Target, a DUF1659 domain-containing protein from Dellaglioa algida: MSKTWVKTNVIVEGLSTDGVERKRSFANITENASNEAIAQLGATVASLTGDNTVKMTIRTESSILA

Starting antibody Fv: VH: QVQLQESGPGLVKPSETLSLTCTVSGGSISSSYDTWGWIRQPPGKGLEWIGSIYYTGSTNYNPSLKSRVTISVDTSKNQFSLKMNSMTAADTAVYYCARGAPYYPSPNEIVFPSKFDYWGQGTLVTVSS VL: QSALTQPPSVSGAPGQRVAISCTGSSAYIGDDNSVHWYQQLPRTAPKLLIYGNSNRPSGVPDRFSGSQSGTSASLVITGLQPEDEADYFCQSRVNIGPNGVFGTGTKVTVL

Predicted starting complex, target first:
């Protein structure tokens, strides 16, 4: 039984200074992206949007072959 | 070991601008995951967060102070700075700089805002004519 | 309403248990492991004491413990010692609002 990486997505949860919550989904994250590189995406989103990045969720999809 | 040290004048006249610098040693401010914050404490009072900055220049400010605060970063000097305009006696406080580090509760989660795990010693700023 | 509220002071004799509450709205305290606590000894900078509700950094004795329920968090000190006499501050999960980052502070007095 083998497991083959398919894709990684990251959900960036932002919070504006007036308390508005926003979620942004990012596809095409490389298989070997470090937690530090993914956290840098959160910092970049904060810089571009003016929101605070408050949480990031990493979702990895793999296929299983028998 | 990360160490932070505040520097700047201890006395500021009313209506003038406070300018403080925090020098980071034992680690790099260009580590893109941390935030670099300013917190103040009036004598005998509690802690008030002023604002924080990522190394990219992205800032977050306490809304009650935002109109008169500017935080900046100079990665080549491993420093970040605070400017606060229109100082009054109510701004007399010990000013701290601190590192905010992210928290990883699980392999798939990164939580912000970060814990302040390293603090400078603080510098007293008195606003007096 | 939007502040993180702590009792102004608590006291105990050496060896006793004291508890410090930190209460706010759901905007500041929720079920996401984000409450941090700081100890400030007299005339010193604050020090991280507890992070993520209940985790102790290296060097913090196990007599310090934290928990969260609903919109309230608690710091408990068991086996109270004279060196625990300090101010204690909680911190919210977000850096917003004029007083929403830090609680109002609690002075612990050892009798």
């Amino acid at each position: 039984m083998s497991k083959t990486w398919v894709k990684t997505n990251v959900i960036v949860e932002g919070l504006s200074t007036d308390g508005v919550e926003r979620k942004r989904s990012f596809a095409n994250i490389t298989e070997n992206a470090s937690n530090e590189a993914i956290a840098q995406l959160g910092a970049t989103v904060a810089s571009l949007t003016g929101d605070n990045t408050v949480k990031m969720t990493i979702r990895t999809e793999s296929s299983i072959l028998a | 070991q990360v160490q932070l040290q505040e520097s700047g004048p201890g006395l500021v006249k009313p209506s003038e601008t406070l300018s403080l610098t925090c020098t980071v040693s034992g680690g790099s401010i260009s580590s893109s995951y941390d935030t670099w914050g300013w917190i103040r404490q009036p004598p005998g009072k509690g802690l008030e967060w002023i604002g924080s900055i990522y190394y990219t220049g992205s800032t977050n400010y306490n809304p009650s102070l935002k109109s008169r605060v500017t935080i900046s970063v100079d990665t080549s000097k491993n420093q970040f700075s605070l400017k606060m305009n229109s100082m009054t006696a109510a701004d007399t406080a010990v000013y701290y700089c601190a590192r905010g580090a992210p928290y990883y509760p699980s392999p798939n989660e990164i939580v912000f805002p970060s814990k302040f795990d390293y603090w400078g010693q603080g510098t007293l700023v008195t606003v007096s004519s | 309403q939007s502040a993180l509220t702590q009792p102004p002071s608590v006291s105990g004799a050496p060896g006793q248990r004291v508890a410090i509450s930190c209460t706010g709205s759901s905007a500041y305290i929720g079920d996401d492991n984000s409450v941090h606590w700081y100890q400030q000894l007299p005339r010193t900078a604050p020090k991280l004491l507890i992070y993520g509700n209940s985790n102790r950094p290296s060097g913090v004795p196990d007599r310090f413990s934290g928990s969260q329920s609903g919109t309230s968090a608690s710091l408990v000190i068991t086996g109270l010692q004279p060196e625990d006499e300090a101010d204690y501050f909680c911190q919210s999960r977000v850096n917003i609002g004029p007083n929403g980052v830090f609680g109002t502070g609690t002075k612990v007095t050892v009798l």

The site comprises a target helix, which includes E36, A39 and A43, and a strand that includes T53 to I58. Heavy Y33 and Y54 rest on the helix. In CDR-H3, heavy N108, I110 and F112 make backbone hydrogen bonds along the strand, and heavy E109 forms a salt bridge with target K55. Numbering is sequential along each chain. All structures and all effects on binding are computed rather than measured.

Trial 1 changes heavy I to E at position 110, and this form is predicted to grip the target less tightly than the starting design. Heavy I110 bonds to target M56 backbone to backbone, whereas the variant cannot be placed reliably. Glutamate has the same backbone, so the likely cost is a charge beside nonpolar residues.

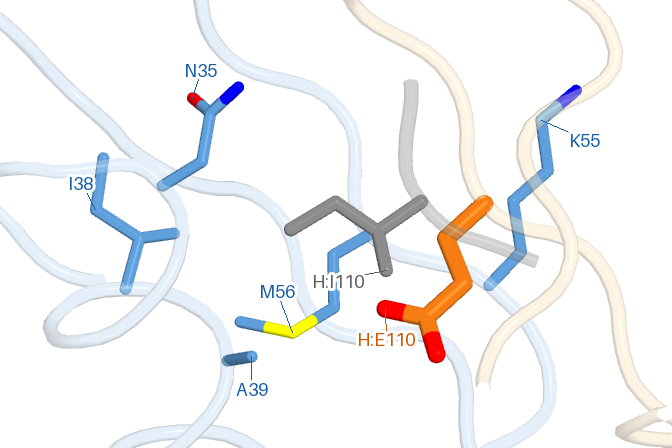
Heavy I to E at position 110, overlaid on the earlier pose near target I38, A39 and M56, with the old side chain gray, the new one orange and target residues blue. The close-ups each come from a single predicted structure, whose polar contacts are dashed; the text counts only contacts that most of the models share.

Trial 2 changes heavy Y to G at position 33 and N to D at position 108. With both edits, the modelled complex stays about as stable as before. Heavy Y33 lies against target E36 and A39 and hydrogen-bonds to the E36 backbone, while glycine only grazes them. Heavy D108 retains the backbone bond to target I58. Heavy S32 now bonds to the E36 backbone and heavy Y104 meets target N35, which may compensate for the missing ring. Neither edit is kept.

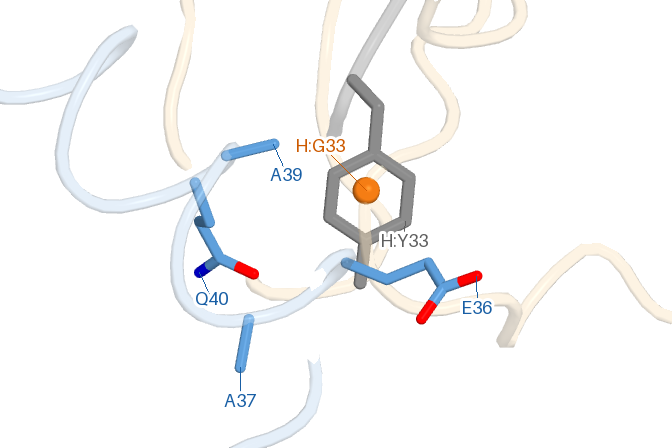
Heavy Y to G at position 33, with target E36, A39 and Q40.

Trial 3 changes heavy N to L at position 108 and E to D at position 109. Our model estimates that the pair sharply diminishes binding. No dependable pose replaces the backbone bond to target I58 and the salt bridge to target K55. Leucine removes a polar group and aspartate shortens the acid's reach, but their effects cannot be separated.

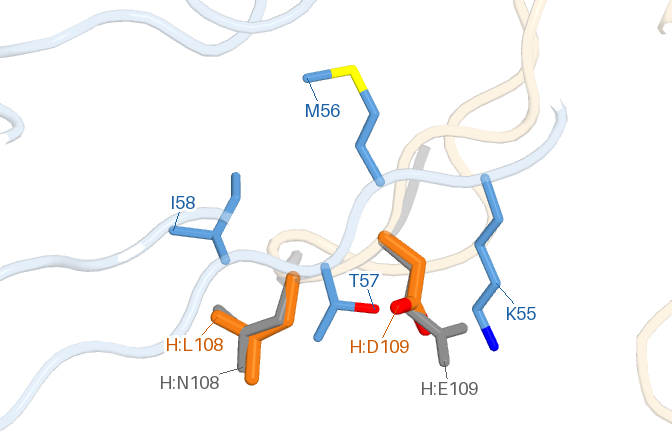
Heavy N to L at position 108 and E to D at position 109, beside target K55 to I58.

Trial 4 changes heavy Y to R at position 33 and I to V at position 110. Were the binder to adopt both, the expected result would be a loss of binding. The edits affect contacts with both the target helix (E36, A39) and strand (M56), and the uncertain pose leaves the cause open.

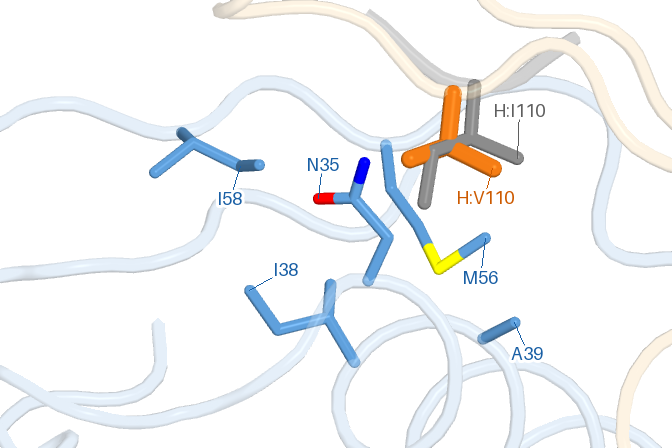
Heavy I to V at position 110, with target I38, A39 and M56.

Trial 5 changes heavy S to Q at position 32 and N to R at position 108, giving a looser predicted grip. Heavy S32 only brushes target E36, and heavy N108 holds target I58 through its backbone. Both replacements are longer and might crowd the interface, but there is no trustworthy pose to confirm this.

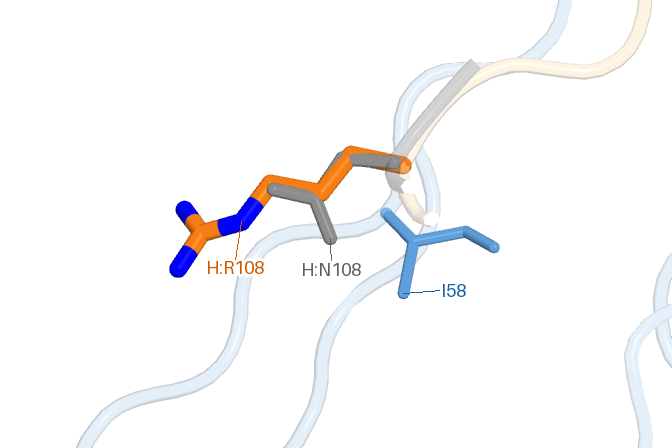
Heavy N to R at position 108, beside target I58.

Trial 6 changes heavy S to Q at position 58 and F to T at position 112. The computed strength of the complex stays roughly level. Heavy F112 covers target T53, V54 and M56 and bonds to the V54 backbone; threonine only contacts T53 and bonds to its backbone. Meanwhile heavy Q58 reaches target S47, where serine had no steady contact, heavy N108 settles against target I58, and heavy I110 meets target N35 and I38. These gains may offset the lost ring. The starting sequence remains the working design.

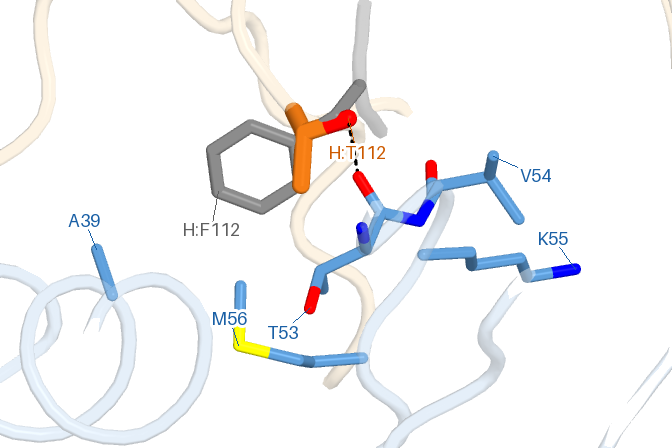
Heavy F to T at position 112, with target T53, V54 and M56.

Trial 7 changes heavy S to T at position 31 and S to M at position 58. The model estimates that together they boost binding. Heavy position 31 makes no steady contact in either form. In CDR-H2, however, heavy M58 spans target A46, G50, D51 and N52, where the helix leads through a loop into the strand. Its long, flexible side chain plausibly covers surface that serine cannot reach. The pose also shifts, bringing heavy Y104 onto target N35 and heavy I110 onto target I38. Both edits enter the working design.

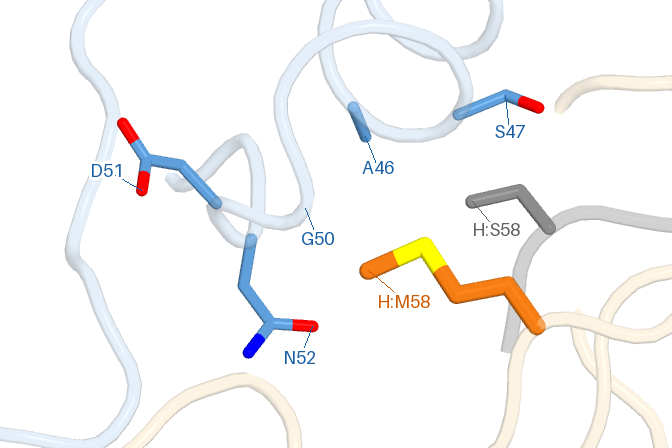
Heavy S to M at position 58, with target A46, G50, D51 and N52.

Trial 8 changes heavy Y to M at position 104 and P to D at position 113, and the predicted result is an improvement in binding. Heavy M104 rests on target N35 just as tyrosine does, and heavy D113 gives up proline's faint touch on target T53. Heavy I110 trades packing against target M56 for I58. These contacts do not clearly explain the gain or assign it to either edit. Both are carried forward.

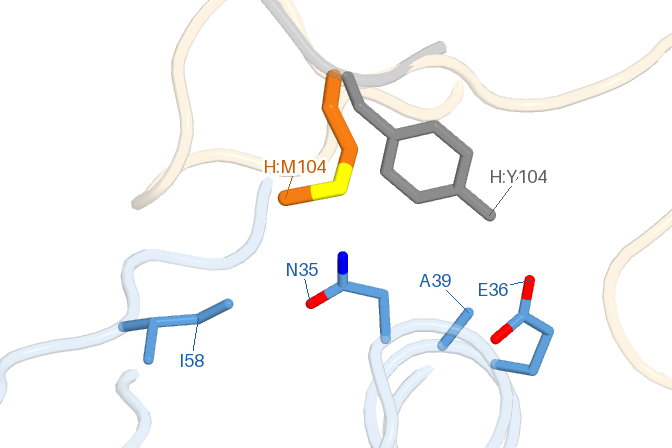
Heavy Y to M at position 104, with target N35, E36 and A39.

Trial 9 changes heavy I to V at position 110 alone. The valine form is predicted to grip the target much less tightly than the working design. The backbone bond to target M56 survives, but isoleucine's packing against target I38, A39 and I58 disappears. Valine is only one carbon smaller, which suggests that this nonpolar patch between helix and strand needs the full reach of isoleucine.

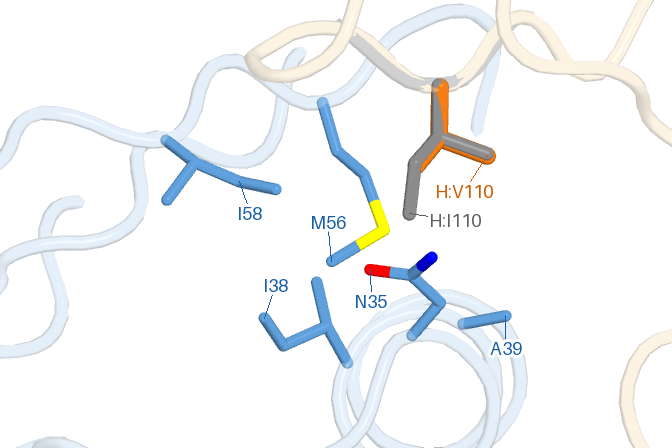
Heavy I to V at position 110, with target I38, A39, M56 and I58.

Trial 10 changes heavy I to R at position 110 and light R to N at position 93. Owing to these edits, the modelled complex weakens greatly. Light R93 has only a marginal contact with target V54, whereas heavy I110 fills the nonpolar patch. A large charged group there is the likelier cause, although the edits are paired and the resulting pose is unreliable.

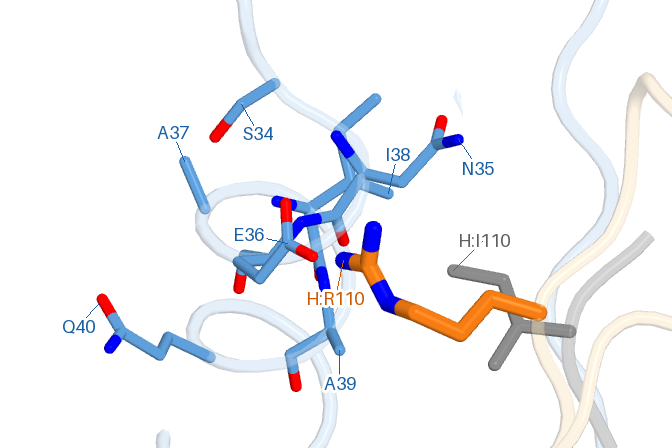
Heavy I to R at position 110, overlaid on the earlier pose near target N35, I38 and A39.

Trial 11 reverts heavy M to S at position 58, which the model estimates diminishes binding. Serine makes a hydrogen bond to target N52 but loses methionine's packing across target A46, G50, D51 and N52. This isolates a contribution from heavy M58 and suggests that broad coverage is worth more here than one polar bond. Methionine stays.

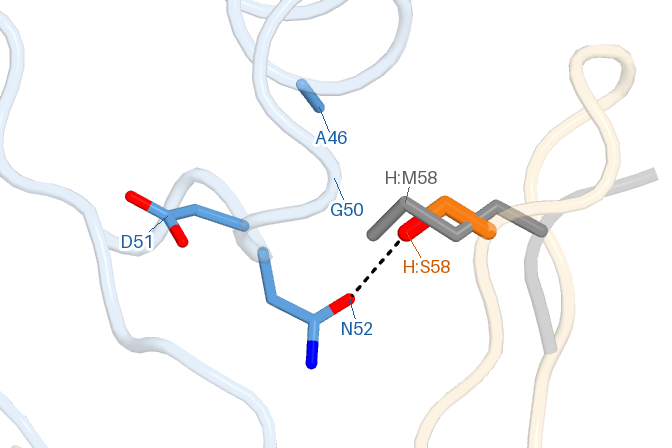
Heavy M to S at position 58, with target A46, G50, D51 and N52.

Trial 12 changes heavy D to L at position 34, and the expected result is improved binding. Neither residue has steady contact with the target, though heavy I110 regains its packing on target M56. The effect appears indirect: replacing a charge in CDR-H1 with a nonpolar group may help seat the binding loops. The edit joins the working design.

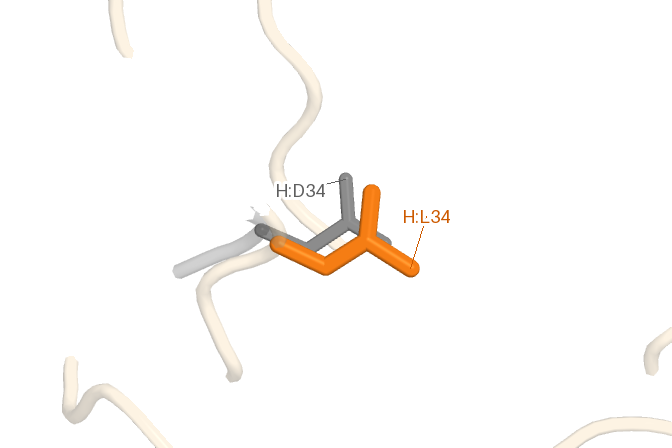
Heavy D to L at position 34, with no target residue close enough to be drawn.

Trial 13 changes heavy E to T at position 109 and light R to K at position 93. This form is predicted to grip the target about as tightly. Heavy T109 still lies against target K55 but forms no salt bridge, and light K93 loses the slight touch on target V54. The salt bridge thus seems dispensable in this combination, perhaps because water competes for the charges. The working design is unchanged.

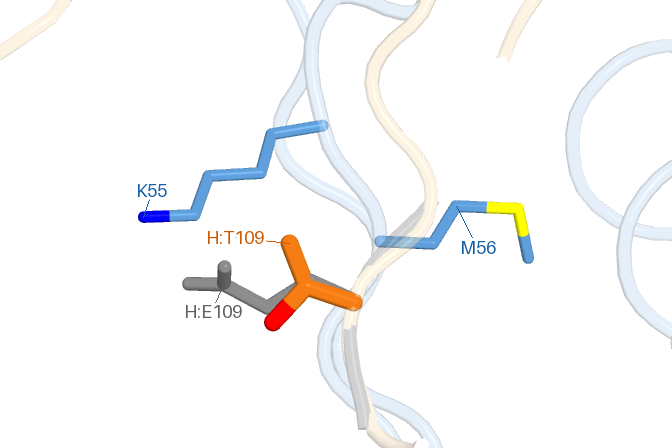
Heavy E to T at position 109, with target K55 and M56.

Trial 14 changes heavy Y to R at position 33 alone, and the computed complex weakens markedly. Arginine keeps tyrosine's packing on target E36 and A39, but loses Q40 and forms no salt bridge with E36. Heavy M58 also loses target D51, while light R93 and I96 gain target V54 and G19, respectively. Because glycine was tolerated in trial 2, albeit with a second edit, a poorly accommodated long cation is a likelier explanation than the missing ring alone.

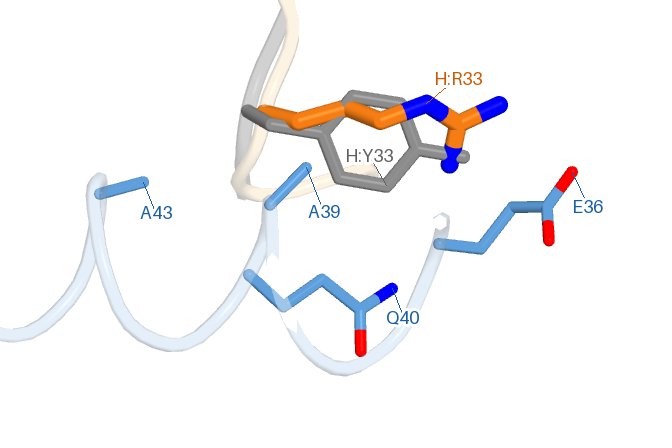
Heavy Y to R at position 33, with target E36, A39, Q40 and A43.

Trial 15 changes light I to T at position 96, with essentially no change in estimated binding. This CDR-L3 residue skims target L15 as isoleucine and target N52 as threonine, so there is probably little packing to lose. The edit is not kept.

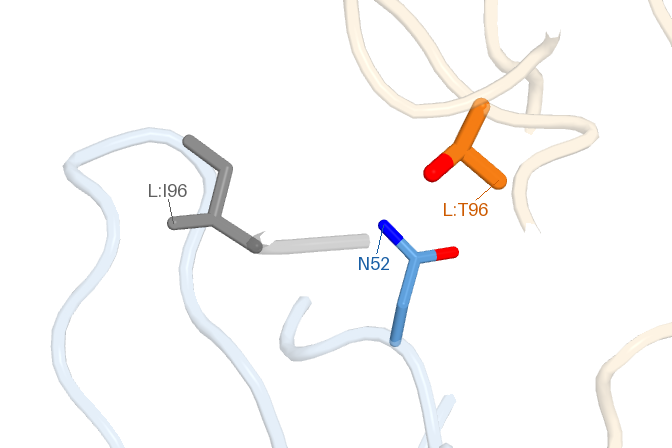
Light I to T at position 96 near target N52, with the old binder overlaid on the new pose.

Trial 16 changes heavy F to D at position 112. Were the binder to take this edit, the predicted result would be a severe loss of binding. Heavy F112 packs against target A39, T53, V54 and M56 and bonds to the V54 backbone, while the variant has no credible pose. Neutral threonine was tolerated alongside another edit in trial 6, so burying a charge on this largely nonpolar surface is probably the main penalty.

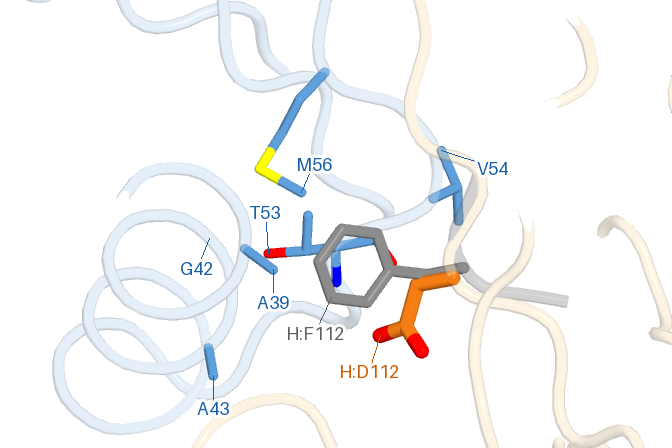
Heavy F to D at position 112, with target A39, T53, V54 and M56.

Trial 17 changes light I to E at position 96, and the predicted grip is about the same. Glutamate only grazes target L15 and V54, much as isoleucine grazes L15. A charge is presumably harmless at this edge, where it can stay solvated. The edit is not kept.

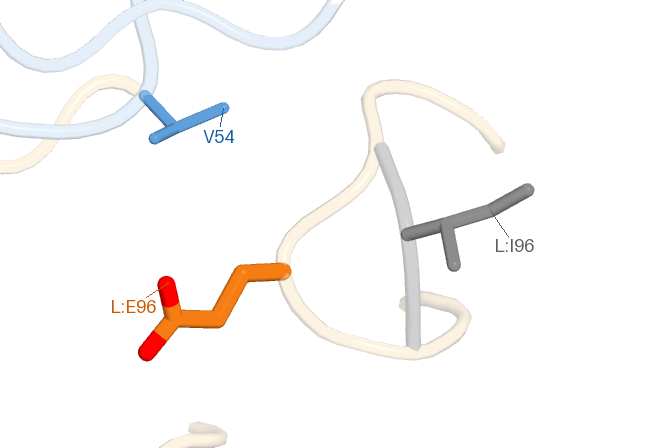
Light I to E at position 96 near target V54, with the old binder overlaid on the new pose.

The best design is the one from trial 12, with a confidently modelled interface and much stronger predicted binding than the start. It carries five heavy-chain edits: S to T at position 31, D to L at position 34, S to M at position 58, Y to M at position 104 and P to D at position 113.

Final sequence: VH: QVQLQESGPGLVKPSETLSLTCTVSGGSISTSYLTWGWIRQPPGKGLEWIGSIYYTGMTNYNPSLKSRVTISVDTSKNQFSLKMNSMTAADTAVYYCARGAPYMPSPNEIVFDSKFDYWGQGTLVTVSS VL: QSALTQPPSVSGAPGQRVAISCTGSSAYIGDDNSVHWYQQLPRTAPKLLIYGNSNRPSGVPDRFSGSQSGTSASLVITGLQPEDEADYFCQSRVNIGPNGVFGTGTKVTVL

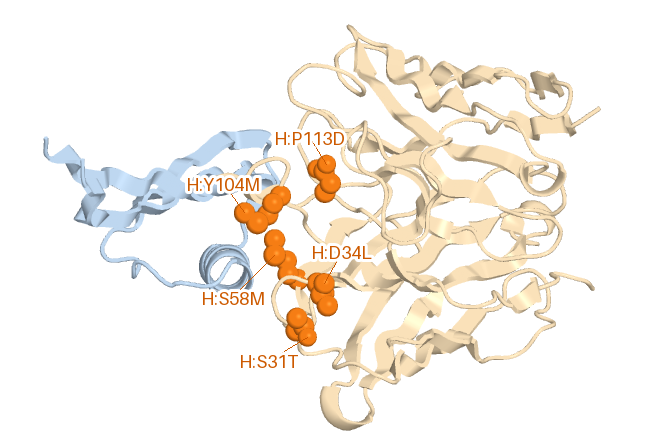
The whole final complex, with the target pale blue, the binder pale orange and side chains that differ from the start as orange spheres.

For this target, the predictions favor a CDR-H3 that pairs with the exposed strand while packing nonpolar side chains between strand and helix. Heavy N108, I110 and F112 supply the backbone bonds to target I58, M56 and V54. Heavy position 110 is best served by isoleucine against target I38, A39 and M56, and heavy position 112 by an uncharged residue, here phenylalanine. Heavy position 58 favors a long side chain such as methionine over target A46 and G50 to N52, with heavy N60 and light P98 also meeting N52. Heavy Y33 and M104 cover the start of the helix, and leucine is preferred to aspartate at heavy position 34 despite making no steady contact.

The predictions argue against shortening or charging heavy position 110, an acid at heavy position 112, arginine at heavy position 33 and serine at heavy position 58. Leucine and arginine at heavy position 108 are suspect, though tested only in pairs. The salt bridge to target K55 appears optional, and light position 96 accepts nonpolar, polar and acidic side chains alike.